The target is adenylate kinase from Acidobacteriota, an enzyme that converts ATP and AMP into ADP. The binding site spans helices and loops, with a hydrophobic patch and several basic side chains.

Target sequence: MDVVLLGPPGAGKGTQAKRLAATFNLLHISTGDLLREEVGKGSELGQQAASYMQKGELVPDDLVAKMLVTRLHSQQGLAGCVFDGYPRTRAQAELLDGLLAELGRRVDVAVYLEVPDDEVVARLGGRRSCPSCGAVYHLRTQPPARDGVCDVCGSQLVVREDDKEEVIRQRLAVYRTHTEPLLELYGGRGVLARVPGQGTPEEVFLRLADAVRGGRER

The starting minibinder, 88 residues long: GREALIKFIMAFAKGVLELSDEEMKELEEFFEKAKLNDEEFEEVFEFFVQLMKWAEDGNPEFIKELGKEAVEYLVKKLKELEEEEKKQ

Folding the sequences together gives this model.
């Protein structure tokens, strides 16, 4: 059984992917896992990835695909994979489909962890920092006792440039540009499950697990 | 092992983040002196993988700045650890 996990930044996707892998006896696959394995072993693929980095280039998609092929063939005693952070584009999704088809497999479910843009902005944009003492607050989960005032030293709290709503929304727009074609692809195949990403990590996990069980029955 | 992963991070830092020779030396000293356990090392490696993913999304000047800030943070933490050792 092969699962694709999709979700915007700040959705908690990586933690949930690891829990799904443990629960359903799946191999968790991410670009980080692929690179760590091949580079850490000193394999030919790992050495090629390092040579691109030395030229100031990113690791190309076809090299990541070769690492993925190697990882898929090394799977033992596992019921399939959960793909976390790959695919990120329609081209990568089509490549993944071809690789799985050669093994007589398919993506059985693509689970999209829905977090509304305003909620992502609230999660990332609620951060406030004291420029004098470095204390950090979060307006939703760890607010200051007095609005805009540091509890420790009394200085006025500030918003860091990277935490500004405009920057966060720009990052979300980039994410959605790549993600919307994936949702159309998997939706058109009838394997897309949309899961609310609001609630406790446990509540979200139960919804994700239910979506994965629904995909298994197909 | 770990040595190959450090070399990969150093190649990314030099080639993609365009760290200066001094910044590269500081990062190398961090890996040599911080004595990271396996869990700590994995966190550092995953952070650099995240920078690499953001670089794919097409904002290289932002990623270079963020990467330099990250290296400065790691070096600052190393210096704090060295100061605590002197107090013992």
């Amino acid at each position: 059984m092969d699962v694709v996990l999709l979700g915007p930044p700040g959705a908690g996707k990586g933690t949930q992917a690891k829990r799904l892998a443990a629960t359903f006896n799946l191999l968790h696959i991410s670009t980080g896992d692929l690179l760590r394995e091949e580079v850490g072993k000193g394999s030919e693929l790992g050495q090629q990835a390092a040579s691109y980095m030395q030229k100031g280039e990113l690791v190309p998609d076809d090299l990541v695909a070769k690492m993925l092929v190697t990882r898929l063939h090394s799977q033992q005693g596992l019921a399939g994979c959960v793909f976390d952070g790959y695919p990120r584009t329609r081209a990568q999704a089509e490549l993944l489909d071809g690789l799985l088809a050669e093994l007589g497999r398919r993506v059985d479910v693509a689970v999209y962890l829905e977090v509304p843009d305003d909620e992502v902005v609230a999660r990332l944009g609620g951060r406030r920092s004291c420029p004098s003492c470095g204390a950090v607050y979060h307006l939703r989960t760890q607010p200051p006792a007095r609005d805009g005032v540091c509890d420790v030293c009394g200085s006025q709290l500030v918003v860091r440039e990277d935490d500004k709503e405009e920057v966060i929304r720009q990052r979300l727009a980039v994410y959605r540009t790549h993600t919307e074609p994936l949702l159309e692809l998997y939706g058109g195949r009838g394997v897309l499950a949309r899961v609310p990403g609001q609630g406790t990590p446990e509540e979200v996990f139960l919804r994700l697990a239910d979506a994965v069980r629904g995909g298994r029955e197909r | 092992g770990r040595e190959a992963l450090i070399k990969f991070i150093m190649a990314f830092a030099k080639g993609v983040l365009e760290l200066s020779d001094e910044e590269m030396k500081e990062l190398e000293e961090f890996f040599e002196k911080a004595k990271l356990n396996d869990e700590e090392f994995e966190e550092v490696f995953e952070f650099f993988v995240q920078l690499m993913k953001w670089a794919e999304d097409g904002n290289p000047e932002f990623i270079k700045e963020l990467g330099k800030e990250a290296v400065e943070y790691l070096v600052k933490k190393l210096k704090e650890l060295e100061e605590e050792e002197k107090k013992q």

All structures and binding outcomes here are computed, not measured. Each design modifies the current lead, initially the starting minibinder. Residues belong to the binder unless identified as the target's.

The first design is F45Q/E46F/E56G/D57N. Phe45 and Glu46 meet target Arg36, Glu56 rests on target Leu58, and Asp57 pairs with target Arg88. The result is predicted to bind far more loosely than the current lead. No reliable pose emerges; losing aromatic packing and salt bridges together may be responsible.

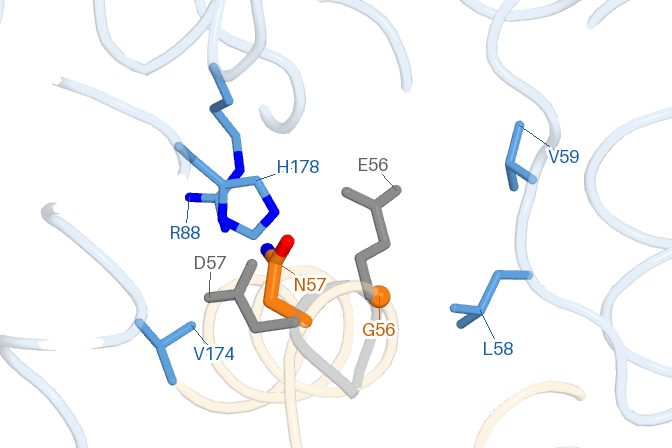
D57N and E56G overlaid on the earlier pose near target Leu58 and Arg88, with old side chains gray, new ones orange and target residues blue. Here and below, any dashes link polar atoms that lie close in one sampled model; some don't hold up in repeat predictions, and the text doesn't count them.

E42L/E46M/A55S/E56D changes Glu42, which grazes target Arg36, Glu46, which pairs with it, and Ala55 and Glu56, both against target Leu58. The modelled binder holds the target much less firmly. Its placement is uncertain, possibly because the negative charge facing target Arg36 is gone.

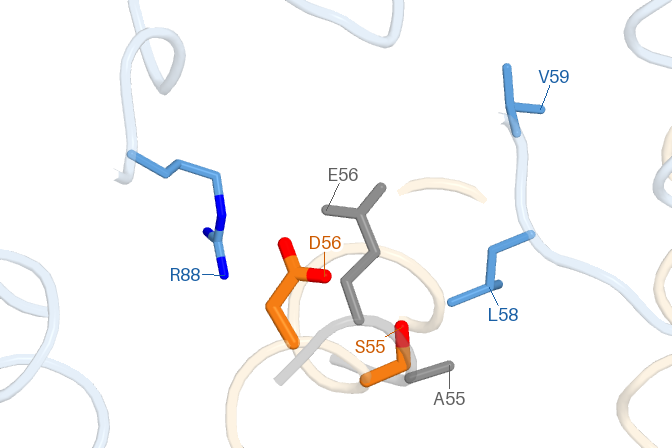
E56D and A55S overlaid on the earlier pose near target Leu58, Val59 and Arg88.

L5I/A11V alters the first helix, where Leu5 contacts target Arg36, Val39 and Gly40, and Ala11 contacts target Met53 and Gln54. Computed affinity declines. No dependable pose is found, though beta-branched side chains may suit this helix poorly.

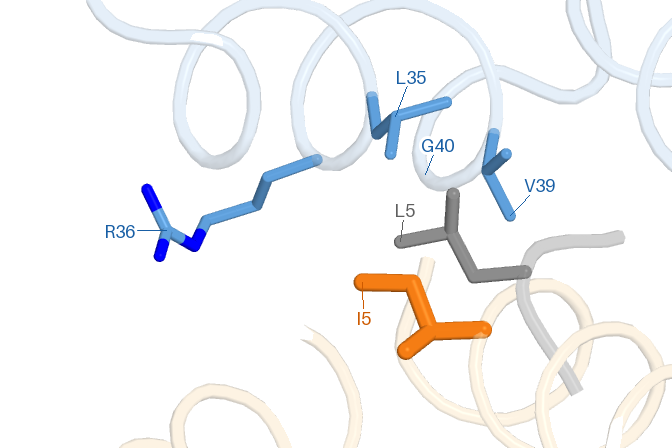
L5I beside target Leu35, Arg36, Val39 and Gly40.

Next is E42D/E46D/K53E/N59F. Glu42 and Glu46 face target Arg36, Lys53 brushes target Thr31 and Arg88, and Asn59 has no steady partner. The prediction classes this design as affinity-enhancing, and it becomes the current lead. Both aspartates form salt bridges with target Arg36, Glu53 hydrogen-bonds to target Thr31, and Phe59 covers target Gln170 and Val174. Charge pairing and hydrophobic burial may both contribute.

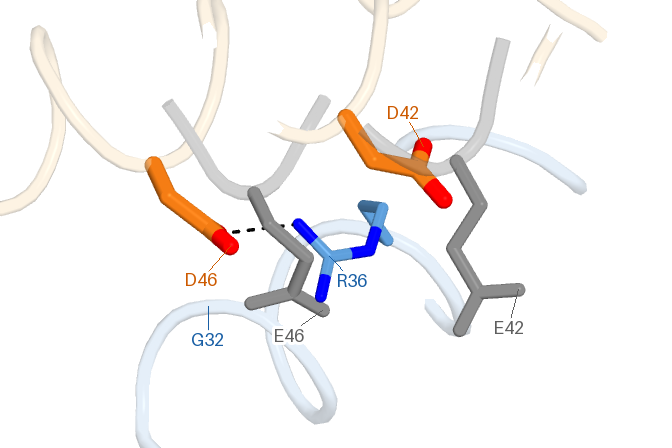
E46D and E42D beside target Gly32 and Arg36.

L5A/F8A/F45L/F59D replaces Leu5, Phe8 and Phe45, which together cover the patch around target Leu35, Val39 and Met53, plus Phe59 on target Val174. It renders the binder far less potent in predicted binding. The pose changes, putting Ala8 against target Gln170 and Arg171, and Asp59 against target Arg36. The large hydrophobic side chains probably help set the orientation.

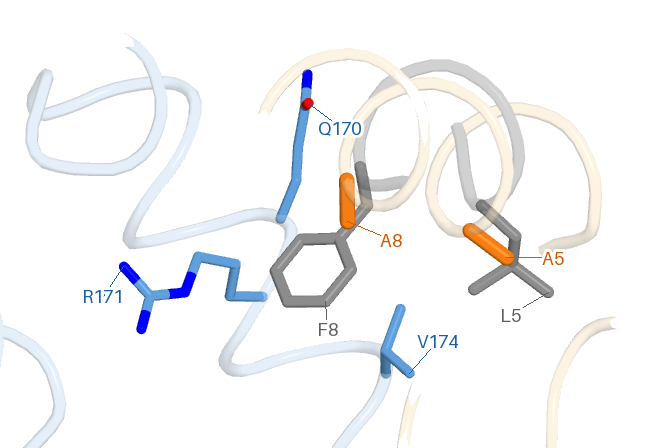
F8A and L5A near target Gln170, Arg171 and Val174, with the old binder overlaid on the new pose.

F12Q/F59D removes the rings lying on target Met53 and on target Gln170 and Val174, respectively. This design is expected to be a much looser binder. It has no convincing pose, plausibly because polar groups replace nonpolar packing on both sides of the site.

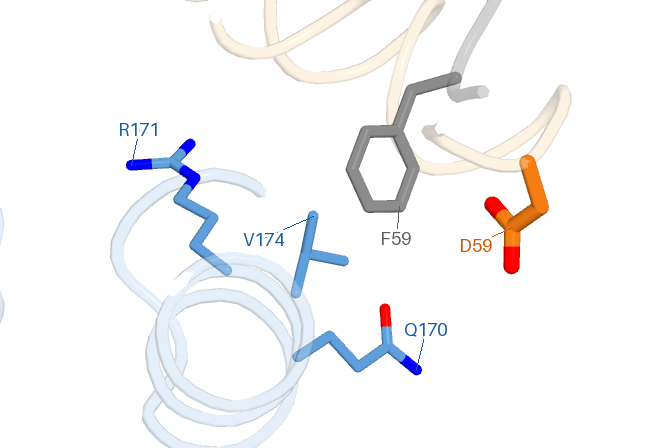
F59D beside target Gln170, Arg171 and Val174.

In F8Y/K77H, Lys77 has no steady contact, while Phe8 nestles among target Leu35, Val39, Ala49, Ala50, Met53 and Val59. The binder is predicted to hold far less firmly. The pose shifts, Tyr8 keeps only target Met53, and Ala11 and Phe12 lose that residue. The pocket probably accommodates a hydroxyl poorly, although F8Y is not tested alone.

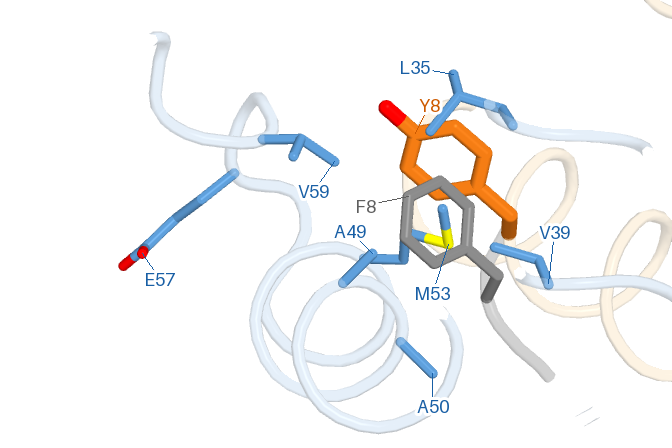
F8Y among target Leu35, Val39, Ala50 and Met53.

F45L/E69K changes Phe45, on target Leu35 and Arg36, and Glu69, which pairs with target Lys164 near target Glu161. Computed affinity falls sharply. With no trustworthy pose, the lost ring and the reversed charge both remain possible causes.

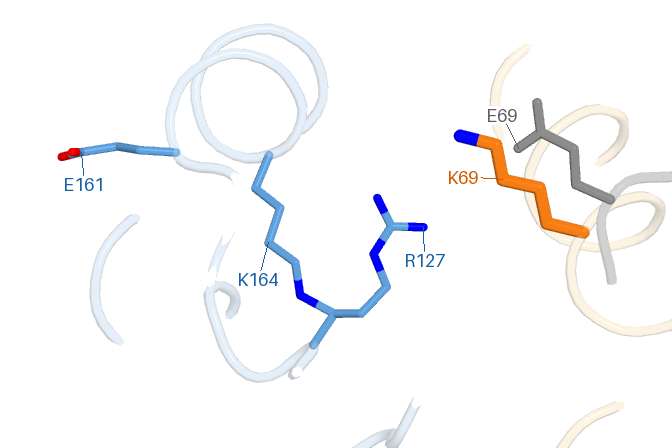
E69K beside target Arg127, Glu161 and Lys164.

D42R/E53Q/E69N/E80P removes the acids engaging target Arg36, Thr31 and Lys164, along with the noncontacting Glu80. Its predicted classification is affinity-reducing. Arg42 touches target Arg36 without a salt bridge, Gln53 rests on target Arg88, and Asn69 only grazes target Glu161. Poorer charge matching is a likely cause, and proline may disturb the last helix.

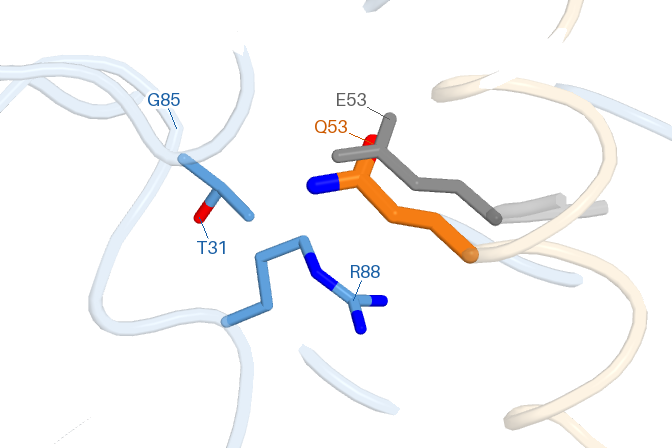
E53Q beside target Thr31, Gly85 and Arg88.

L5A/F8W/L66M/E80G shrinks Leu5 beside target Val39, enlarges Phe8 in its pocket, and changes two positions without steady contacts. It leaves the modelled binder less potent at binding. Trp8 retains much of the pocket, but Ala5 scarcely reaches target Val39, the pose shifts, and Asp42 loses target Arg36. The larger ring may displace the helix.

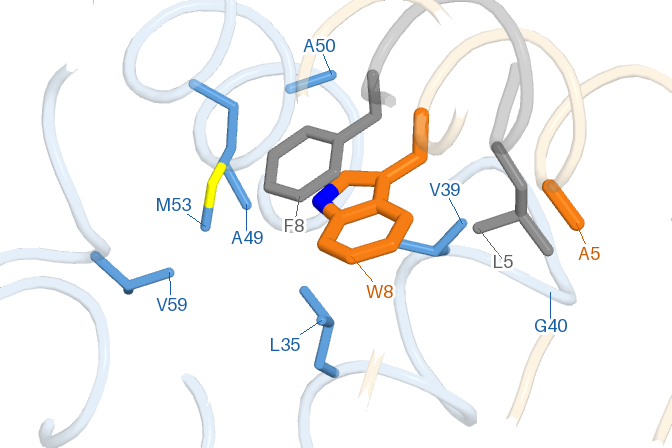
F8W and L5A among target Leu35, Val39, Ala50 and Met53.

A11P/F62L/E69K/K77L alters Ala11 on target Met53 and Gln54, Phe62 on target Val167, Glu69 paired with target Lys164, and the noncontacting Lys77. The result is a looser binder by prediction. In a shifted pose, Pro11 keeps its neighbors, Leu62 makes only glancing contact, and Lys69 lies against target Asp162. Reduced packing and the lost salt bridge may outweigh contacts gained elsewhere.

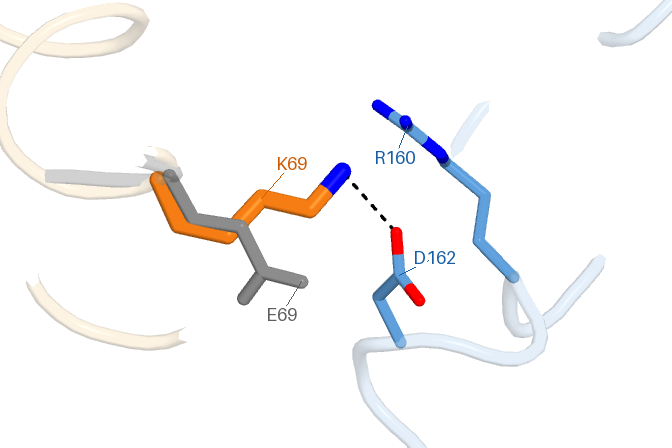
E69K near target Arg160 and Asp162, with the old binder overlaid on the new pose.

F8V/G15I/F59T/E80Y replaces the pocket-filling Phe8, Gly15 near target Gly56, Phe59 on target Gln170 and Val174, and the unengaged Glu80. The modelled hold on the target weakens. The pose shifts, with Ile15 reaching target Lys55 and Gly56, and Tyr80 reaching target Val152. These gains apparently cannot compensate for Thr59 losing contact and Val8 keeping only target Ala50 and Met53.

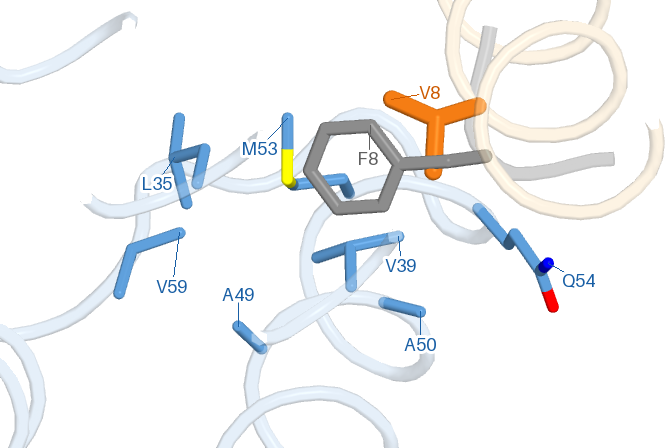
F8V among target Leu35, Val39, Ala50 and Met53.

In Q50E/E56K, Gln50 has no steady partner, while Glu56 rests on target Leu58, pairs with target Arg88 and sits near target Asp61. Computed affinity improves greatly, making this the current lead. Glu50 forms a salt bridge with target Arg171. Lys56 keeps target Leu58, hydrogen-bonds to the backbone of target Val59, and pairs with target Asp61. Turning repulsion into attraction probably helps, though the two substitutions are not tested separately.

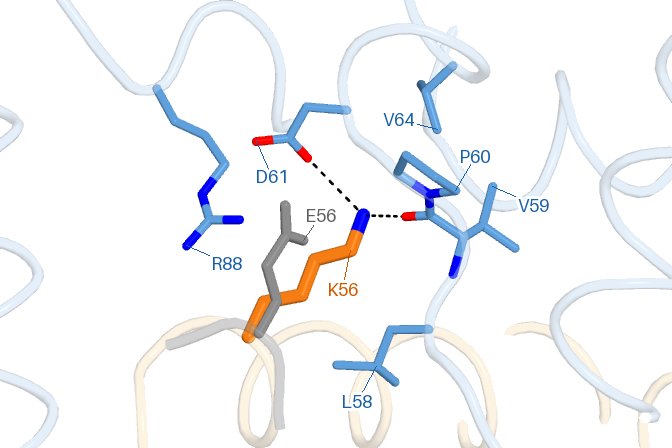
E56K beside target Leu58, Val59, Asp61 and Arg88.

F8S/F45A/D46K/G58D changes Phe8 in its pocket, Phe45 on target Gly32, Leu35 and Arg36, Asp46 paired with target Lys18 and Arg36, and the noncontacting Gly58. It is predicted to be strongly affinity-reducing. No reliable pose remains, plausibly because aromatic packing disappears while a lysine confronts positive charges.

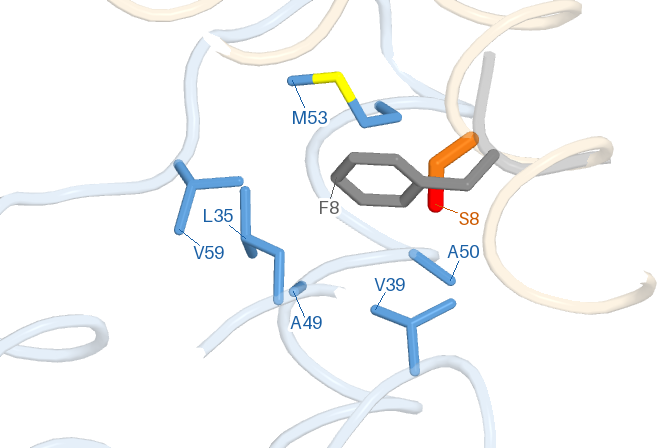
F8S overlaid on the earlier pose among target Leu35, Val39 and Met53.

V49F/E50V/E53D/F59T alters Val49 on target Thr31, Gly32 and Leu35, Glu50 paired with target Arg171, Glu53 grazing target Arg88, and Phe59 on the target helix from Val167 to Val174. It makes predicted binding far less potent. Phe49 keeps the same neighbors and Asp53 pairs with target Arg88, but Val50 and Thr59 disengage. Those losses, perhaps with crowding by Phe49, could explain the drop.

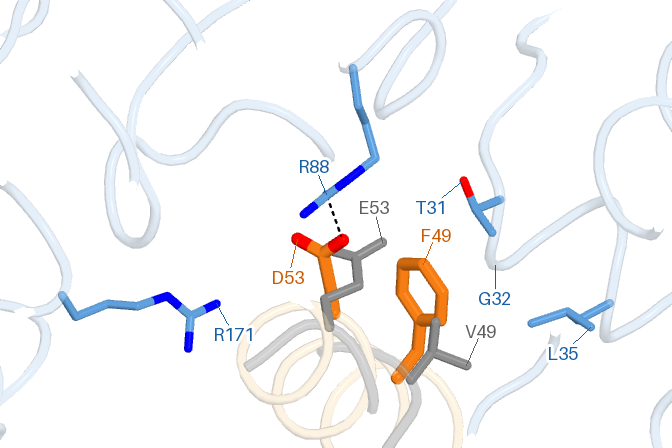
V49F and E53D beside target Thr31, Gly32, Leu35 and Arg88.

F8H/V49L/K56M/Y73M replaces Phe8 and Val49, both touching target Leu35, Lys56 paired with target Asp61, and Tyr73 on target Thr141. The resulting binder is expected to be much looser. The pose shifts, His8 keeps only target Ala50, and Met56 keeps only target Leu58. A more polar ring in the pocket and the loss of lysine's polar bonds are both plausible costs.

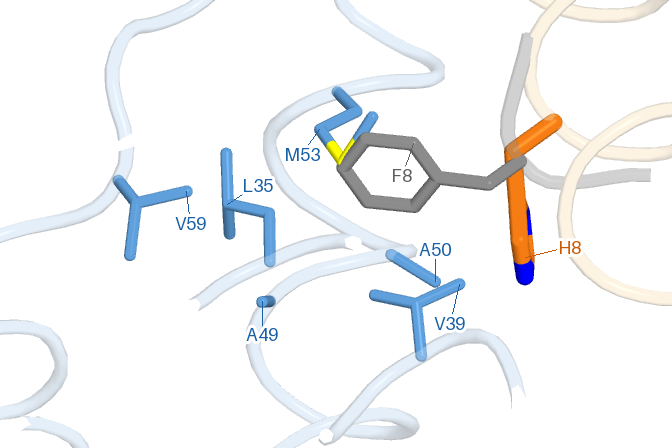
F8H among target Leu35, Val39, Ala50 and Met53.

G1N/A4F/V49M/K76Y changes Gly1, whose backbone hydrogen-bonds to target Gly40, Ala4 on target Val39, Val49 by target Thr31, and the noncontacting Lys76. The binder holds less firmly in the model. Phe4 reaches target Ala50, Met53 and Gln54, but the pose shifts: the backbone bond is lost, Leu5 leaves target Val39, and Met49 misses target Thr31. Added bulk may push established contacts out of place.

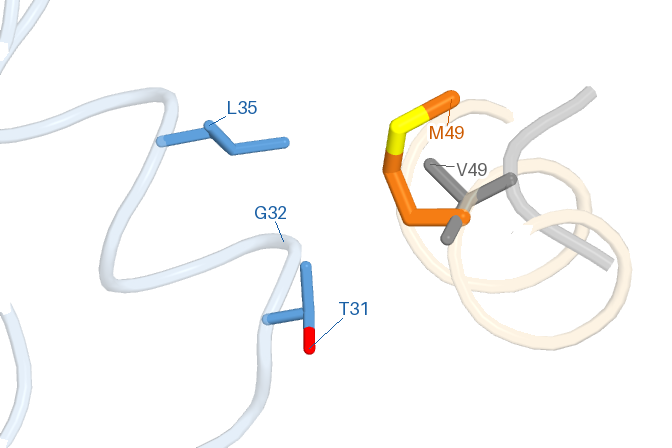
V49M beside target Thr31, Gly32 and Leu35.

A4P/L66E/L74M/K76E alters Ala4 on target Val39, Leu66 against target Lys164, and two positions without steady contacts. Computed affinity improves, and this becomes the current lead. Pro4 keeps target Val39, Glu66 forms a salt bridge with target Lys164, and Met74 and Glu76 remain unengaged. The new charge pair is a plausible reason, though no design isolates it.

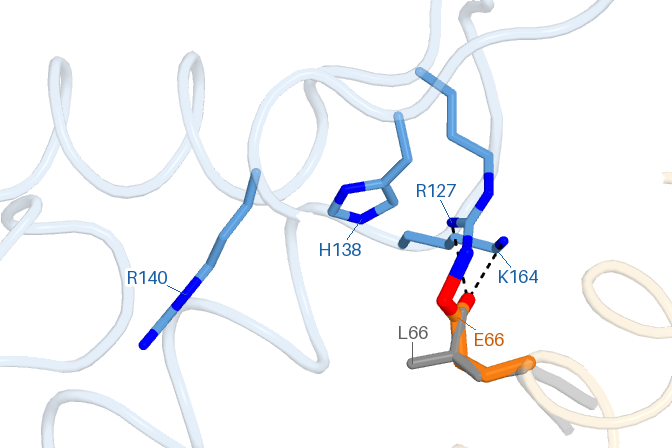
L66E beside target Arg127, His138, Arg140 and Lys164.

This last design is the best overall, predicted to bind far better than the start. It carries A4P/E42D/E46D/Q50E/K53E/E56K/N59F/L66E/L74M/K76E.

Final sequence: GREPLIKFIMAFAKGVLELSDEEMKELEEFFEKAKLNDEEFDEVFDFFVELMEWAKDGFPEFIKEEGKEAVEYMVEKLKELEEEEKKQ

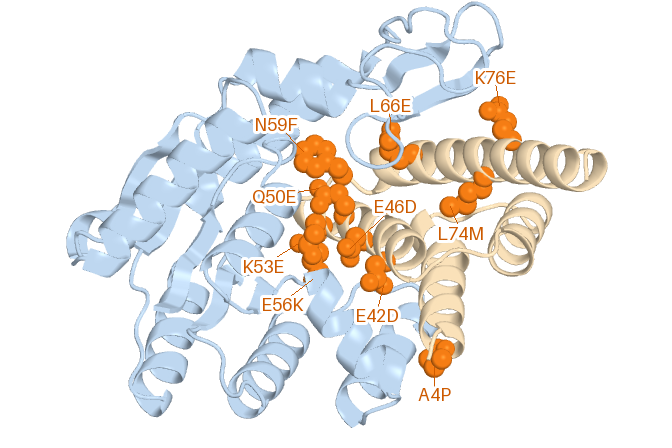
The final complex, with the target pale blue, the binder pale orange and side chains that differ from the start as orange spheres.

The predictions favor hydrophobic anchors on both sides of the site. Phe8 fills the pocket around target Leu35, Val39 and Met53, supported by Leu5, Ala11, Phe12, Phe45 and a compact Val49. Across the site, Phe59 and Phe62 cover the target helix around Val167.

Around these anchors, the predictions favor matched charges: Asp42 and Asp46 for target Arg36; Glu50, Glu53 and Asp57 for target Arg88 and Arg171; and Glu66 and Glu69 for target Lys164. Position 56 instead suits lysine, facing target Asp61.

They disfavor shrinking the anchors or making them polar, replacing Phe8 even with another aromatic, crowding positions 4 and 49, and removing or reversing the acids that face basic residues. Because substitutions always come in groups here, each single-position preference remains an inference.